# Designing an antibody Fv against Ycf3

The target is photosystem I assembly protein Ycf3, from the Terrabacteria group.

Target sequence: MMNADELQKEGLRLFQEGLYDEAAQRFSEALEHFAEEGREIEAGEMLNNIALIRRKQSRWPEAVASLEEARRVFVRLGDKSREAQVLGNLGSVYASMGRRDEAIPAWQTAIATFAELEDNQRQGETLLALGVALFKNGQREAGFAAYQAGIQLVENPTPMQKFTRMLLALQMRVFGVR

Starting antibody, numbered sequentially along each chain: VH: EVQLQESGPSLVKPSQTLSLTCSVTGDSLLYYRWSWIRKFPGNKLEYMGYIGHEGRTFYHPSLKSRISITRDTSKNQYYLQLNSVTTEDTATYYCASLGRGVWGAGTTVTVSS VL: DIVLTQSPATLSVTPGDSVSLSCRASQSVDKYLHWYQQKSHESPRLLIKYATELMSGIPSRFSGSGSGTDFTLSINSVETEDFGMYFCQQSYTDLATFGGGTKLEIK

Structure prediction before any mutation:
């Protein structure tokens, strides 16, 4: 019999090998064992992991359901950081579904919570996702503002993020000279 | 607080299907394993099976050909069906979240002509 | 199937006595052995989880010990409310199994 930790490890291995249904099954078994052992943080993380698999498979309703259950777990535990991370993931799933009316509030709530926690990296990354989504939605000014704020908070930006940050700084200097 | 309550018929005729409902309050069915267990006359306990996350089921091998455990998450209920019952299926049936030690009150089912 | 053998089948004692109930597994169940009490007309009540972990609300006169195949439930100074059936249950496999029970009765 595999214990919860062994099941989690096996699920991660299967995920890395691209065996998504098998990975989700191992995470689901681990979830049940973690929950019964009172290891509720780990149980919530398994729900989040399953949701990421379902999102990767474009199984949006299942991804949303699993993230909502993870959110309920972390709210009950008072784990604001993990709650905000789940909300960020919900925003991404809703965006993939074309449901911007749900994605934007989820990201905004996550951003506010990361700001409260002084988690600059996660706040910045969530602002980047929000900015891109707002820009694509035709809300160019709001999108630029969110993306610019996100770039300033990310500590290890990708080369594309660094290039974008430089362009925004040049744009700011032109407007701010006034 | 989690509470489980069994409901269903107390008398079933041989060869019929026994159908029981477990109503759960205070918890989501999507989180734990939700079990059916029965106690025979003479106090022998038998684990029948569970339904878990995403609806995955496990059944006692001796019952696998005639047992079904299902759920309705919108009603927060899960169900037992036991086909082709005989007098040997006479027992008190419990629903339980076994890993947490939370049991329903039990419902006695008699299989008799 | 993992068979759990409980002994004795019946244990007759006077209130105030200390007793030990035995559960032996047909193969190792590691720590995944649990103890239940069931009084007449009641559902089972979980006393001890994972061989030794006393459940919230259970009197401290109850304790569990053992691992692997041999497990013991101890009751220090039995009280009148303790009489009834005691079952062990293993969760090492998906097929949970129960012991045949020990009846604790007044002498």
């Amino acid at each position: 019999m595999m214990n919860a930790d062994e099941l989690q490890k096996e699920g991660l291995r299967l995920f890395q090998e691209g065996l998504y249904d098998e990975a989700a099954q191992r995470f689901s078994e681990a979830l049940e064992h973690f929950a019964e052992e009172g290891r509720e943080i780990e149980a919530g993380e398994m729900l989040n992991n399953i949701a990421l698999i379902r999102r990767k498979q474009s199984r949006w309703p299942e991804a949303v359901a699993s993230l909502e259950e993870a959110r309920r777990v972390f709210v009950r535990l008072g784990d604001k950081s993990r709650e905000a991370q789940v909300l960020g993931n919900l925003g991404s799933v809703y965006a993939s579904m074309g449901r911007r009316d749900e994605a934007i509030p989820a990201w905004q709530t996550a951003i506010a919570t990361f700001a409260e926690l002084e988690d600059n990296q996660r706040q910045g990354e969530t602002l980047l996702a929000l900015g891109v989504a707002l820009f694509k939605n035709g809300q160019r000014e709001a999108g630029f503002a969110a993306y610019q704020a996100g770039i300033q908070l990310v500590e290890n930006p990708t080369p594309m993020q660094k290039f974008t940050r430089m362009l925004l700084a040049l744009q700011m200097r032109v407007f701010g000279v006034r | 607080e989690v509470q489980l309550q069994e409901s269903g018929p107390s008398l079933v005729k041989p060869s019929q299907t026994l159908s029981l409902t477990c109503s759960v309050t205070g918890d989501s069915l999507l989180y734990y394993r939700w079990s059916w267990i029965r106690k025979f006359p003479g106090n022998k306990l038998e684990y029948m099976g569970y339904i878990g996350h995403e609806g995955r089921t496990f059944y006692h091998p001796s019952l696998k050909s005639r047992i079904s455990i299902t759920r309705d998450t919108s009603k927060n209920q899960y169900y037992l069906q036991l086909n082709s019952v005989t007098t040997e299926d006479t027992a008190t049936y419990y629903c339980a979240s076994l890993g947490r030690g939370v049991w329903g009150a039990g419902t006695t089912v008699t299989v008799s002509s | 199937d993992i068979v759990l053998t409980q002994s004795p089948a019946t244990l007759s004692v006077t209130p105030g006595d200390s007793v030990s109930l035995s559960c032996r597994a047909s193969q190792s169940v590691d720590k995944y052995l649990h103890w239940y009490q069931q009084k007449s007309h009641e559902s089972p009540r979980l006393l001890i989880k994972y061989a030794t972990e006393l459940m919230s609300g259970i009197p401290s006169r109850f304790s569990g010990s053992g691992s692997g195949t041999d497990f013991t439930l101890s009751i220090n100074s039995v009280e009148t409310e303790d009489f009834g059936m005691y079952f062990c249950q293993q969760s090492y496999t998906d097929l949970a199994t129960f012991g045949g029970g020990t009846k604790l009765e007044i002498k």

All structures and binding effects here are computed, and none has been measured experimentally.

## Around the target's acidic helix

Problem: Does heavy-chain Arg33Lys + heavy-chain Tyr50Glu + light-chain Tyr32Phe enhance binding?

Solution: No, predicted binding falls sharply, and the starting design stays. Heavy-chain Arg33 originally forms a salt bridge with target Glu32, which heavy-chain Tyr50 grazes, while light-chain Tyr32 rests on target Met1. The variant has no reliable pose. Placing an acid beside Glu32 may cause repulsion, but the substitutions cannot be judged separately.

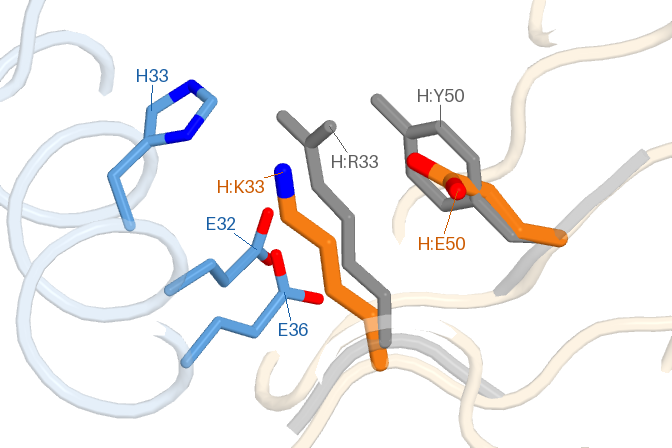
Heavy-chain Arg33Lys + Tyr50Glu, overlaid on the earlier pose near target Glu32, His33 and Glu36, with old side chains gray, new ones orange and target residues blue. In every panel, a dashed line is a polar contact in that particular model; the discussion ignores those that don't recur across predictions.

Problem: Should light-chain Tyr50Phe be avoided?

Solution: Yes, modelled binding drops steeply. This CDR-L2 tyrosine only brushes target Glu36 and Glu37, yet phenylalanine leaves the docking uncertain. The sole difference is a hydroxyl, so this acidic patch may favor a hydrogen-bond donor.

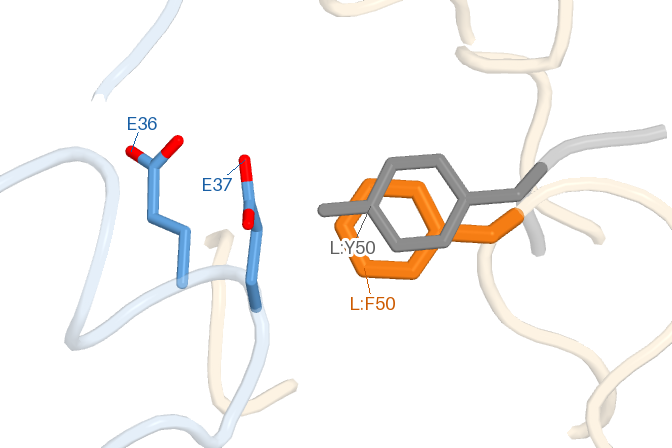
Light-chain Tyr50Phe beside target Glu36 and Glu37.

Problem: Is heavy-chain Tyr31Arg affinity-enhancing, affinity-reducing or affinity-neutral?

Solution: Strongly affinity-reducing, by prediction. In CDR-H1, Tyr31 lies against target Leu31, Ala35, Ala43, Leu47 and Val73. With arginine, no convincing complex emerges, probably because a flexible, charged side chain suits this hydrophobic patch poorly.

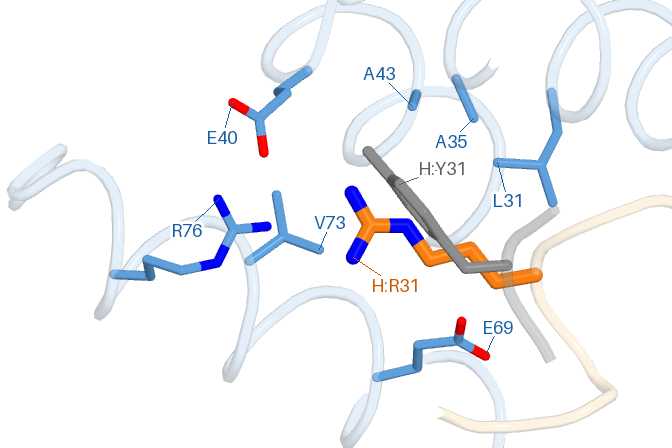
Heavy-chain Tyr31Arg among target Leu31, Ala35, Ala43 and Val73.

Problem: How does heavy-chain Gly99Ala compare with the best design so far?

Solution: It is predicted to underperform. Gly99, in CDR-H3, just reaches target Glu36, and the alanine variant cannot be placed reliably. Even a methyl group may crowd this spot, or the loop may need glycine's backbone freedom.

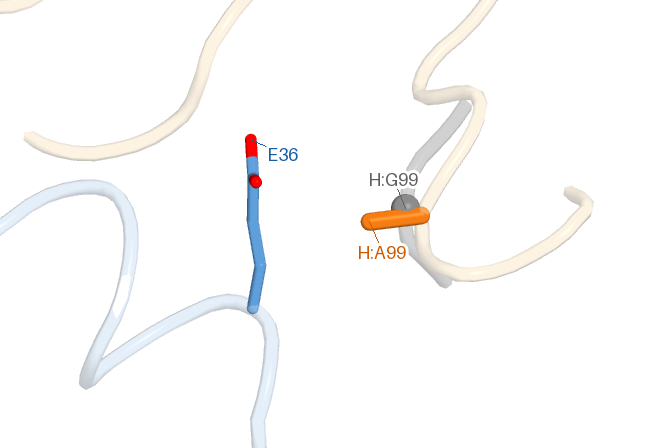
Heavy-chain Gly99Ala next to target Glu36.

Problem: What does light-chain Tyr32Lys do to recognition of the target?

Solution: Predicted recognition looks essentially the same, so tyrosine stays. The CDR-L1 ring leans on target Met1, whereas lysine makes only glancing contact with target Asn3 and Glu37. Packing on Met1 from here seems dispensable, and the new charge finds no steady salt bridge.

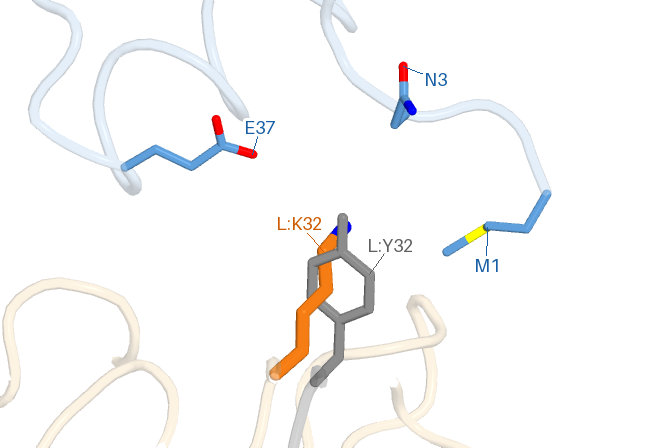
Light-chain Tyr32Lys near target Met1, Asn3 and Glu37.

Problem: Following heavy-chain Arg33His + heavy-chain Arg56Pro + light-chain Tyr92Pro, how does binding compare with the best design so far?

Solution: It is predicted to be far worse. Both arginines form salt bridges with target Glu32, and light-chain Tyr92 skims target Met1. The variant has no dependable pose. Losing the charge pairing is a plausible cause, although the prolines could also distort their loops.

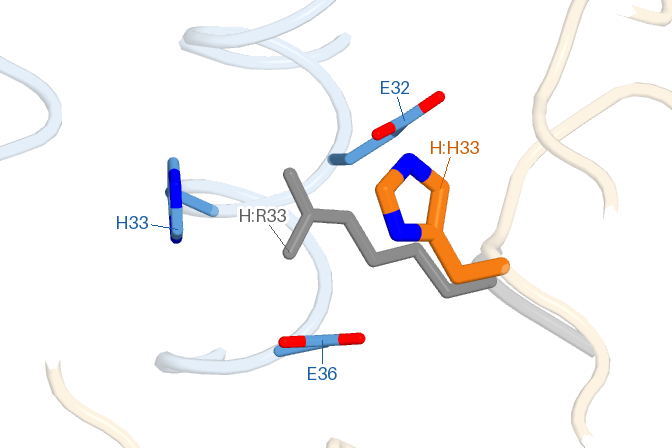
Heavy-chain Arg33His, overlaid on the earlier pose near target Glu32, His33 and Glu36.

Problem: Does heavy-chain Gly52Arg enhance binding?

Solution: No, it greatly reduces predicted binding. Gly52, in CDR-H2, lightly touches target Glu32, so a positive charge might seem attractive. Yet the variant finds no clear docking position. There may be no room, since heavy-chain Arg33, His53 and Arg56 already surround that glutamate.

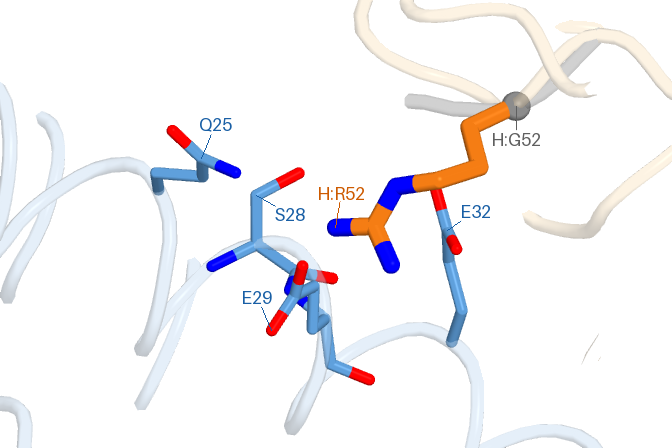
Heavy-chain Gly52Arg, overlaid on the earlier pose near target Ser28, Glu29 and Glu32.

Problem: Should heavy-chain Gly99Glu be avoided?

Solution: Yes, computed binding drops heavily. Glycine's light contact with target Glu36 gives way to an uncertain pose. Alanine already suggests that side chains are unwelcome here, and glutamate probably adds charge repulsion, which would explain its larger penalty.

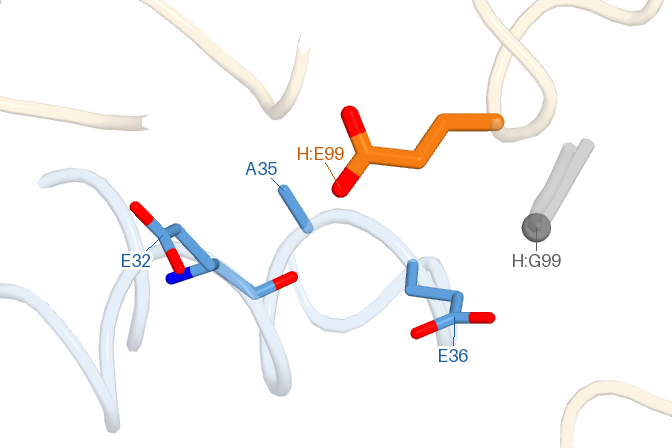
Heavy-chain Gly99Glu near target Glu32, Ala35 and Glu36.

## CDR-H1 and the hydrophobic patch

Problem: Is heavy-chain Tyr31Gln affinity-enhancing, affinity-reducing or affinity-neutral?

Solution: Affinity-reducing in the model, though less severely than arginine. Tyrosine covers the patch around target Leu31, Leu47 and Val73, while glutamine yields no trustworthy pose. An uncharged replacement also does worse, which suggests that the ring's broad nonpolar surface matters.

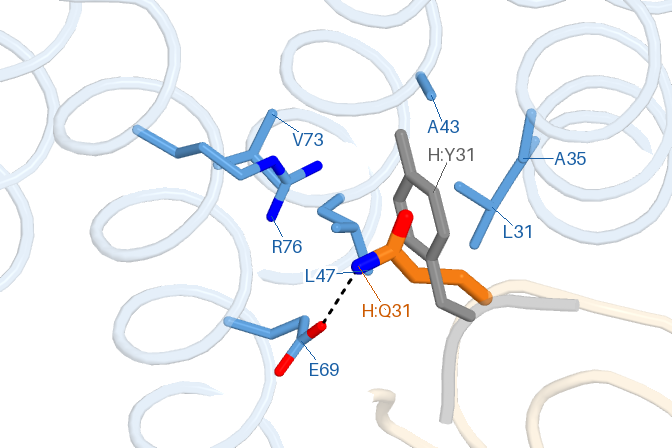
Heavy-chain Tyr31Gln among target Leu31, Ala35, Leu47 and Val73.

Problem: How does heavy-chain Leu30Phe compare with the best design so far?

Solution: It is predicted to outperform it by a wide margin, and is carried forward. Leucine merely grazes target Glu69, but phenylalanine settles against target Leu47, Ser66 and Glu69. Heavy-chain Tyr31 loses contact with target Ala43. The larger ring probably fills space that leucine leaves open, extending the packed surface.

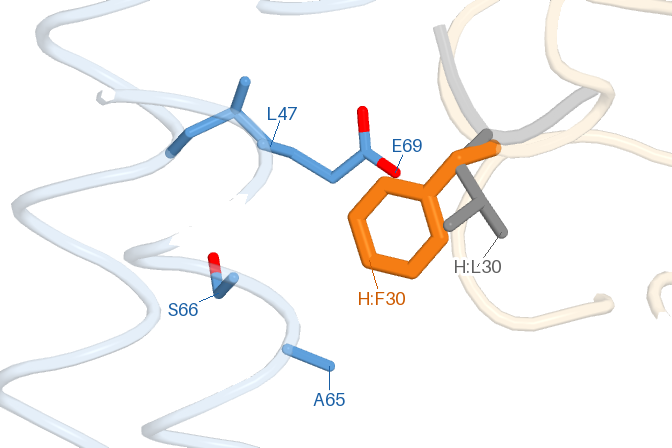
Heavy-chain Leu30Phe against target Leu47, Ala65, Ser66 and Glu69.

## The rim of the interface

Problem: What does light-chain Glu53Thr do to recognition of the target?

Solution: Predicted recognition suffers, so glutamate stays. Neither residue makes lasting contact with the target from this CDR-L2 position, and heavy-chain Phe30 even adds packing on target Ala65. The contacts do not explain the decline.

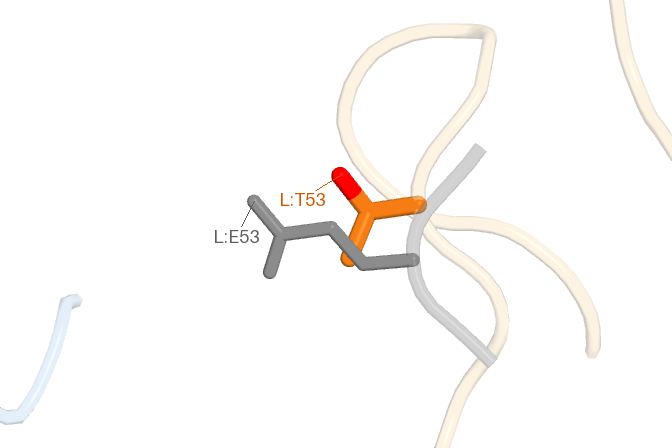
Light-chain Glu53Thr, with no target residue close enough to draw.

Problem: Following heavy-chain Leu98Phe, how does binding compare with the best design so far?

Solution: It is predicted to be worse, so leucine stays. Neither side chain touches the target consistently. Elsewhere, heavy-chain Tyr31 regains target Ala43, and light-chain Tyr50 hydrogen-bonds to the backbone of target Glu36. Packing is lost between heavy-chain His53 and target Ser28, and between light-chain Tyr32 and target Met1. The extra bulk may shift the loops, but these mixed changes give no clear cause.

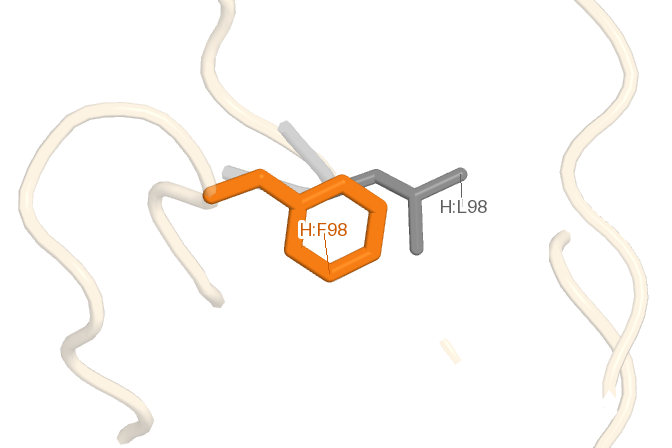
Heavy-chain Leu98Phe, with no target residue close enough to draw.

## The loops facing target Glu32, Ala35 and Glu36

Problem: Does heavy-chain Tyr32Trp + heavy-chain Gly55Asp + light-chain Ala96Trp enhance binding?

Solution: Yes, predicted binding improves, and this becomes the best design so far. Heavy-chain Trp32 rests on target Ala35 as tyrosine did. Position 55 still makes no stable contact, while light-chain Trp96 brushes target Glu36, which alanine did not reach.

Heavy-chain Phe30 adds packing on target Ala65, and heavy-chain Arg33 gains a backbone hydrogen bond with target Glu36. Against that, heavy-chain Asp27 approaches the like-charged target Glu69, and the Ser28 and Met1 packing lost in the previous trial disappears here too. No single substitution can take the credit.

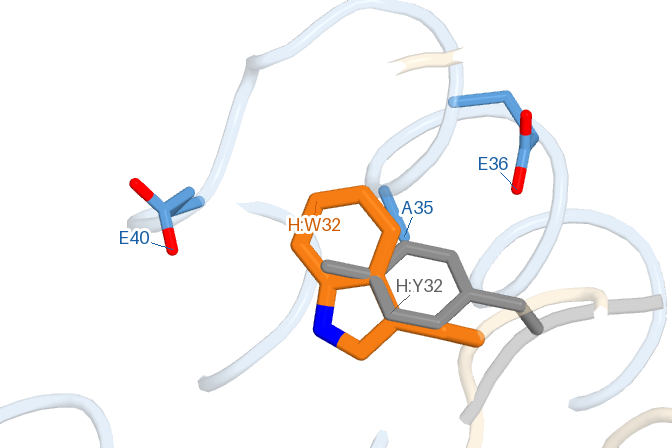
Heavy-chain Tyr32Trp near target Ala35, Glu36 and Glu40.

Problem: Should heavy-chain Trp32Ala be avoided?

Solution: No, it boosts predicted binding and is carried forward. Alanine keeps only faint contact with target Ala35, but target Glu40 now forms a hydrogen bond with heavy-chain Tyr31 and a salt bridge with heavy-chain Arg100. The unfavorable approach of heavy-chain Asp27 to target Glu69 disappears, although heavy-chain Arg33 loses its contacts with target Glu36. Removing the bulky ring probably lets its neighbors reach Glu40.

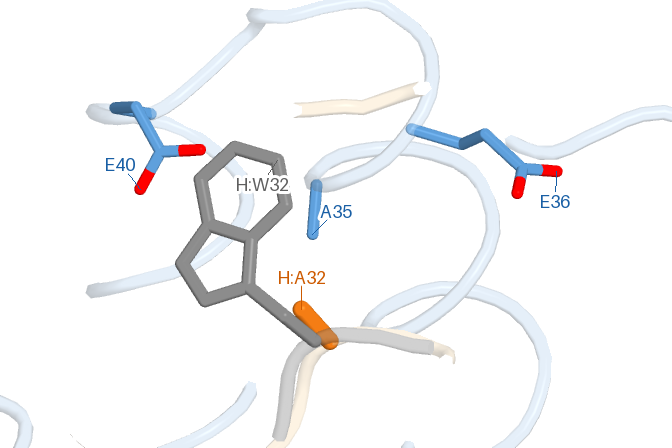
Heavy-chain Trp32Ala near target Ala35, Glu36 and Glu40.

Problem: Is heavy-chain Gly52Lys affinity-enhancing, affinity-reducing or affinity-neutral?

Solution: Strongly affinity-reducing in the model, so glycine stays. Its slight contact with target Glu32 gives way to unresolved docking, as with arginine. Limited space or a need for glycine's flexibility could explain both results.

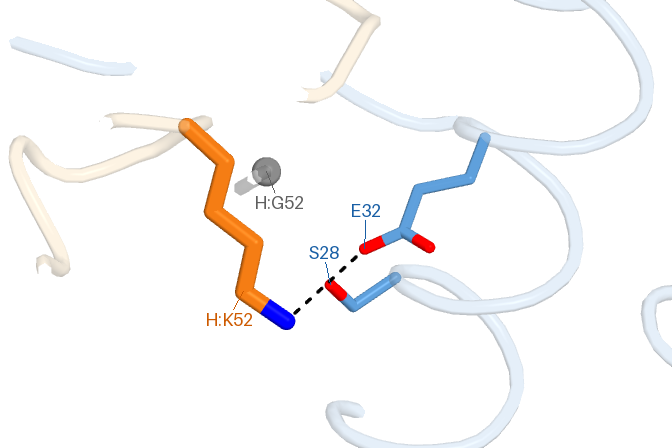
Heavy-chain Gly52Lys near target Ser28 and Glu32.

## What this target wants

The best design overall carries heavy-chain Leu30Phe + Tyr32Ala + Gly55Asp and light-chain Ala96Trp. It is predicted to bind far better than the starting design, with a confidently modelled interface.

Final design: VH: EVQLQESGPSLVKPSQTLSLTCSVTGDSLFYARWSWIRKFPGNKLEYMGYIGHEDRTFYHPSLKSRISITRDTSKNQYYLQLNSVTTEDTATYYCASLGRGVWGAGTTVTVSS VL: DIVLTQSPATLSVTPGDSVSLSCRASQSVDKYLHWYQQKSHESPRLLIKYATELMSGIPSRFSGSGSGTDFTLSINSVETEDFGMYFCQQSYTDLWTFGGGTKLEIK

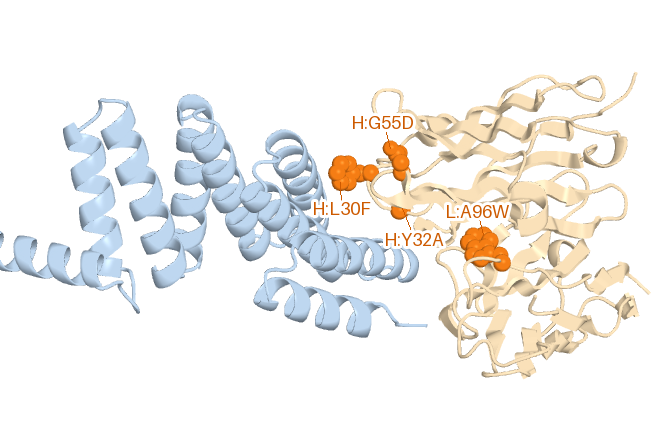
The final complex, with the target pale blue, the binder pale orange and side chains that differ from the start as orange spheres.

The predictions favor aromatic rings at heavy-chain positions 30 and 31. Phe30 covers target Leu47, Ala65, Ser66 and Glu69, while Tyr31 spreads over target Leu31, Ala35, Leu47, Glu69 and Val73. Next door, at position 32, alanine is preferred to tryptophan.

Around this core, the models favor complementary polar partners. Heavy-chain Arg33 and Arg56 pair with target Glu32, heavy-chain Arg100 with target Glu40, and heavy-chain Glu54 with target Arg54. Heavy-chain His53 hydrogen-bonds with target Ser28 and Glu32. Light-chain Lys49 and Tyr50 hydrogen-bond to the backbone of target Glu36, which may explain the value of that tyrosine's hydroxyl.

The predictions argue against replacing heavy-chain Gly52 or Gly99, putting arginine or glutamine at heavy-chain position 31, and making the heavy-chain Leu98Phe or light-chain Glu53Thr substitutions. Positive charge appears to suit this acidic surface only where the side chain has room to reach a partner.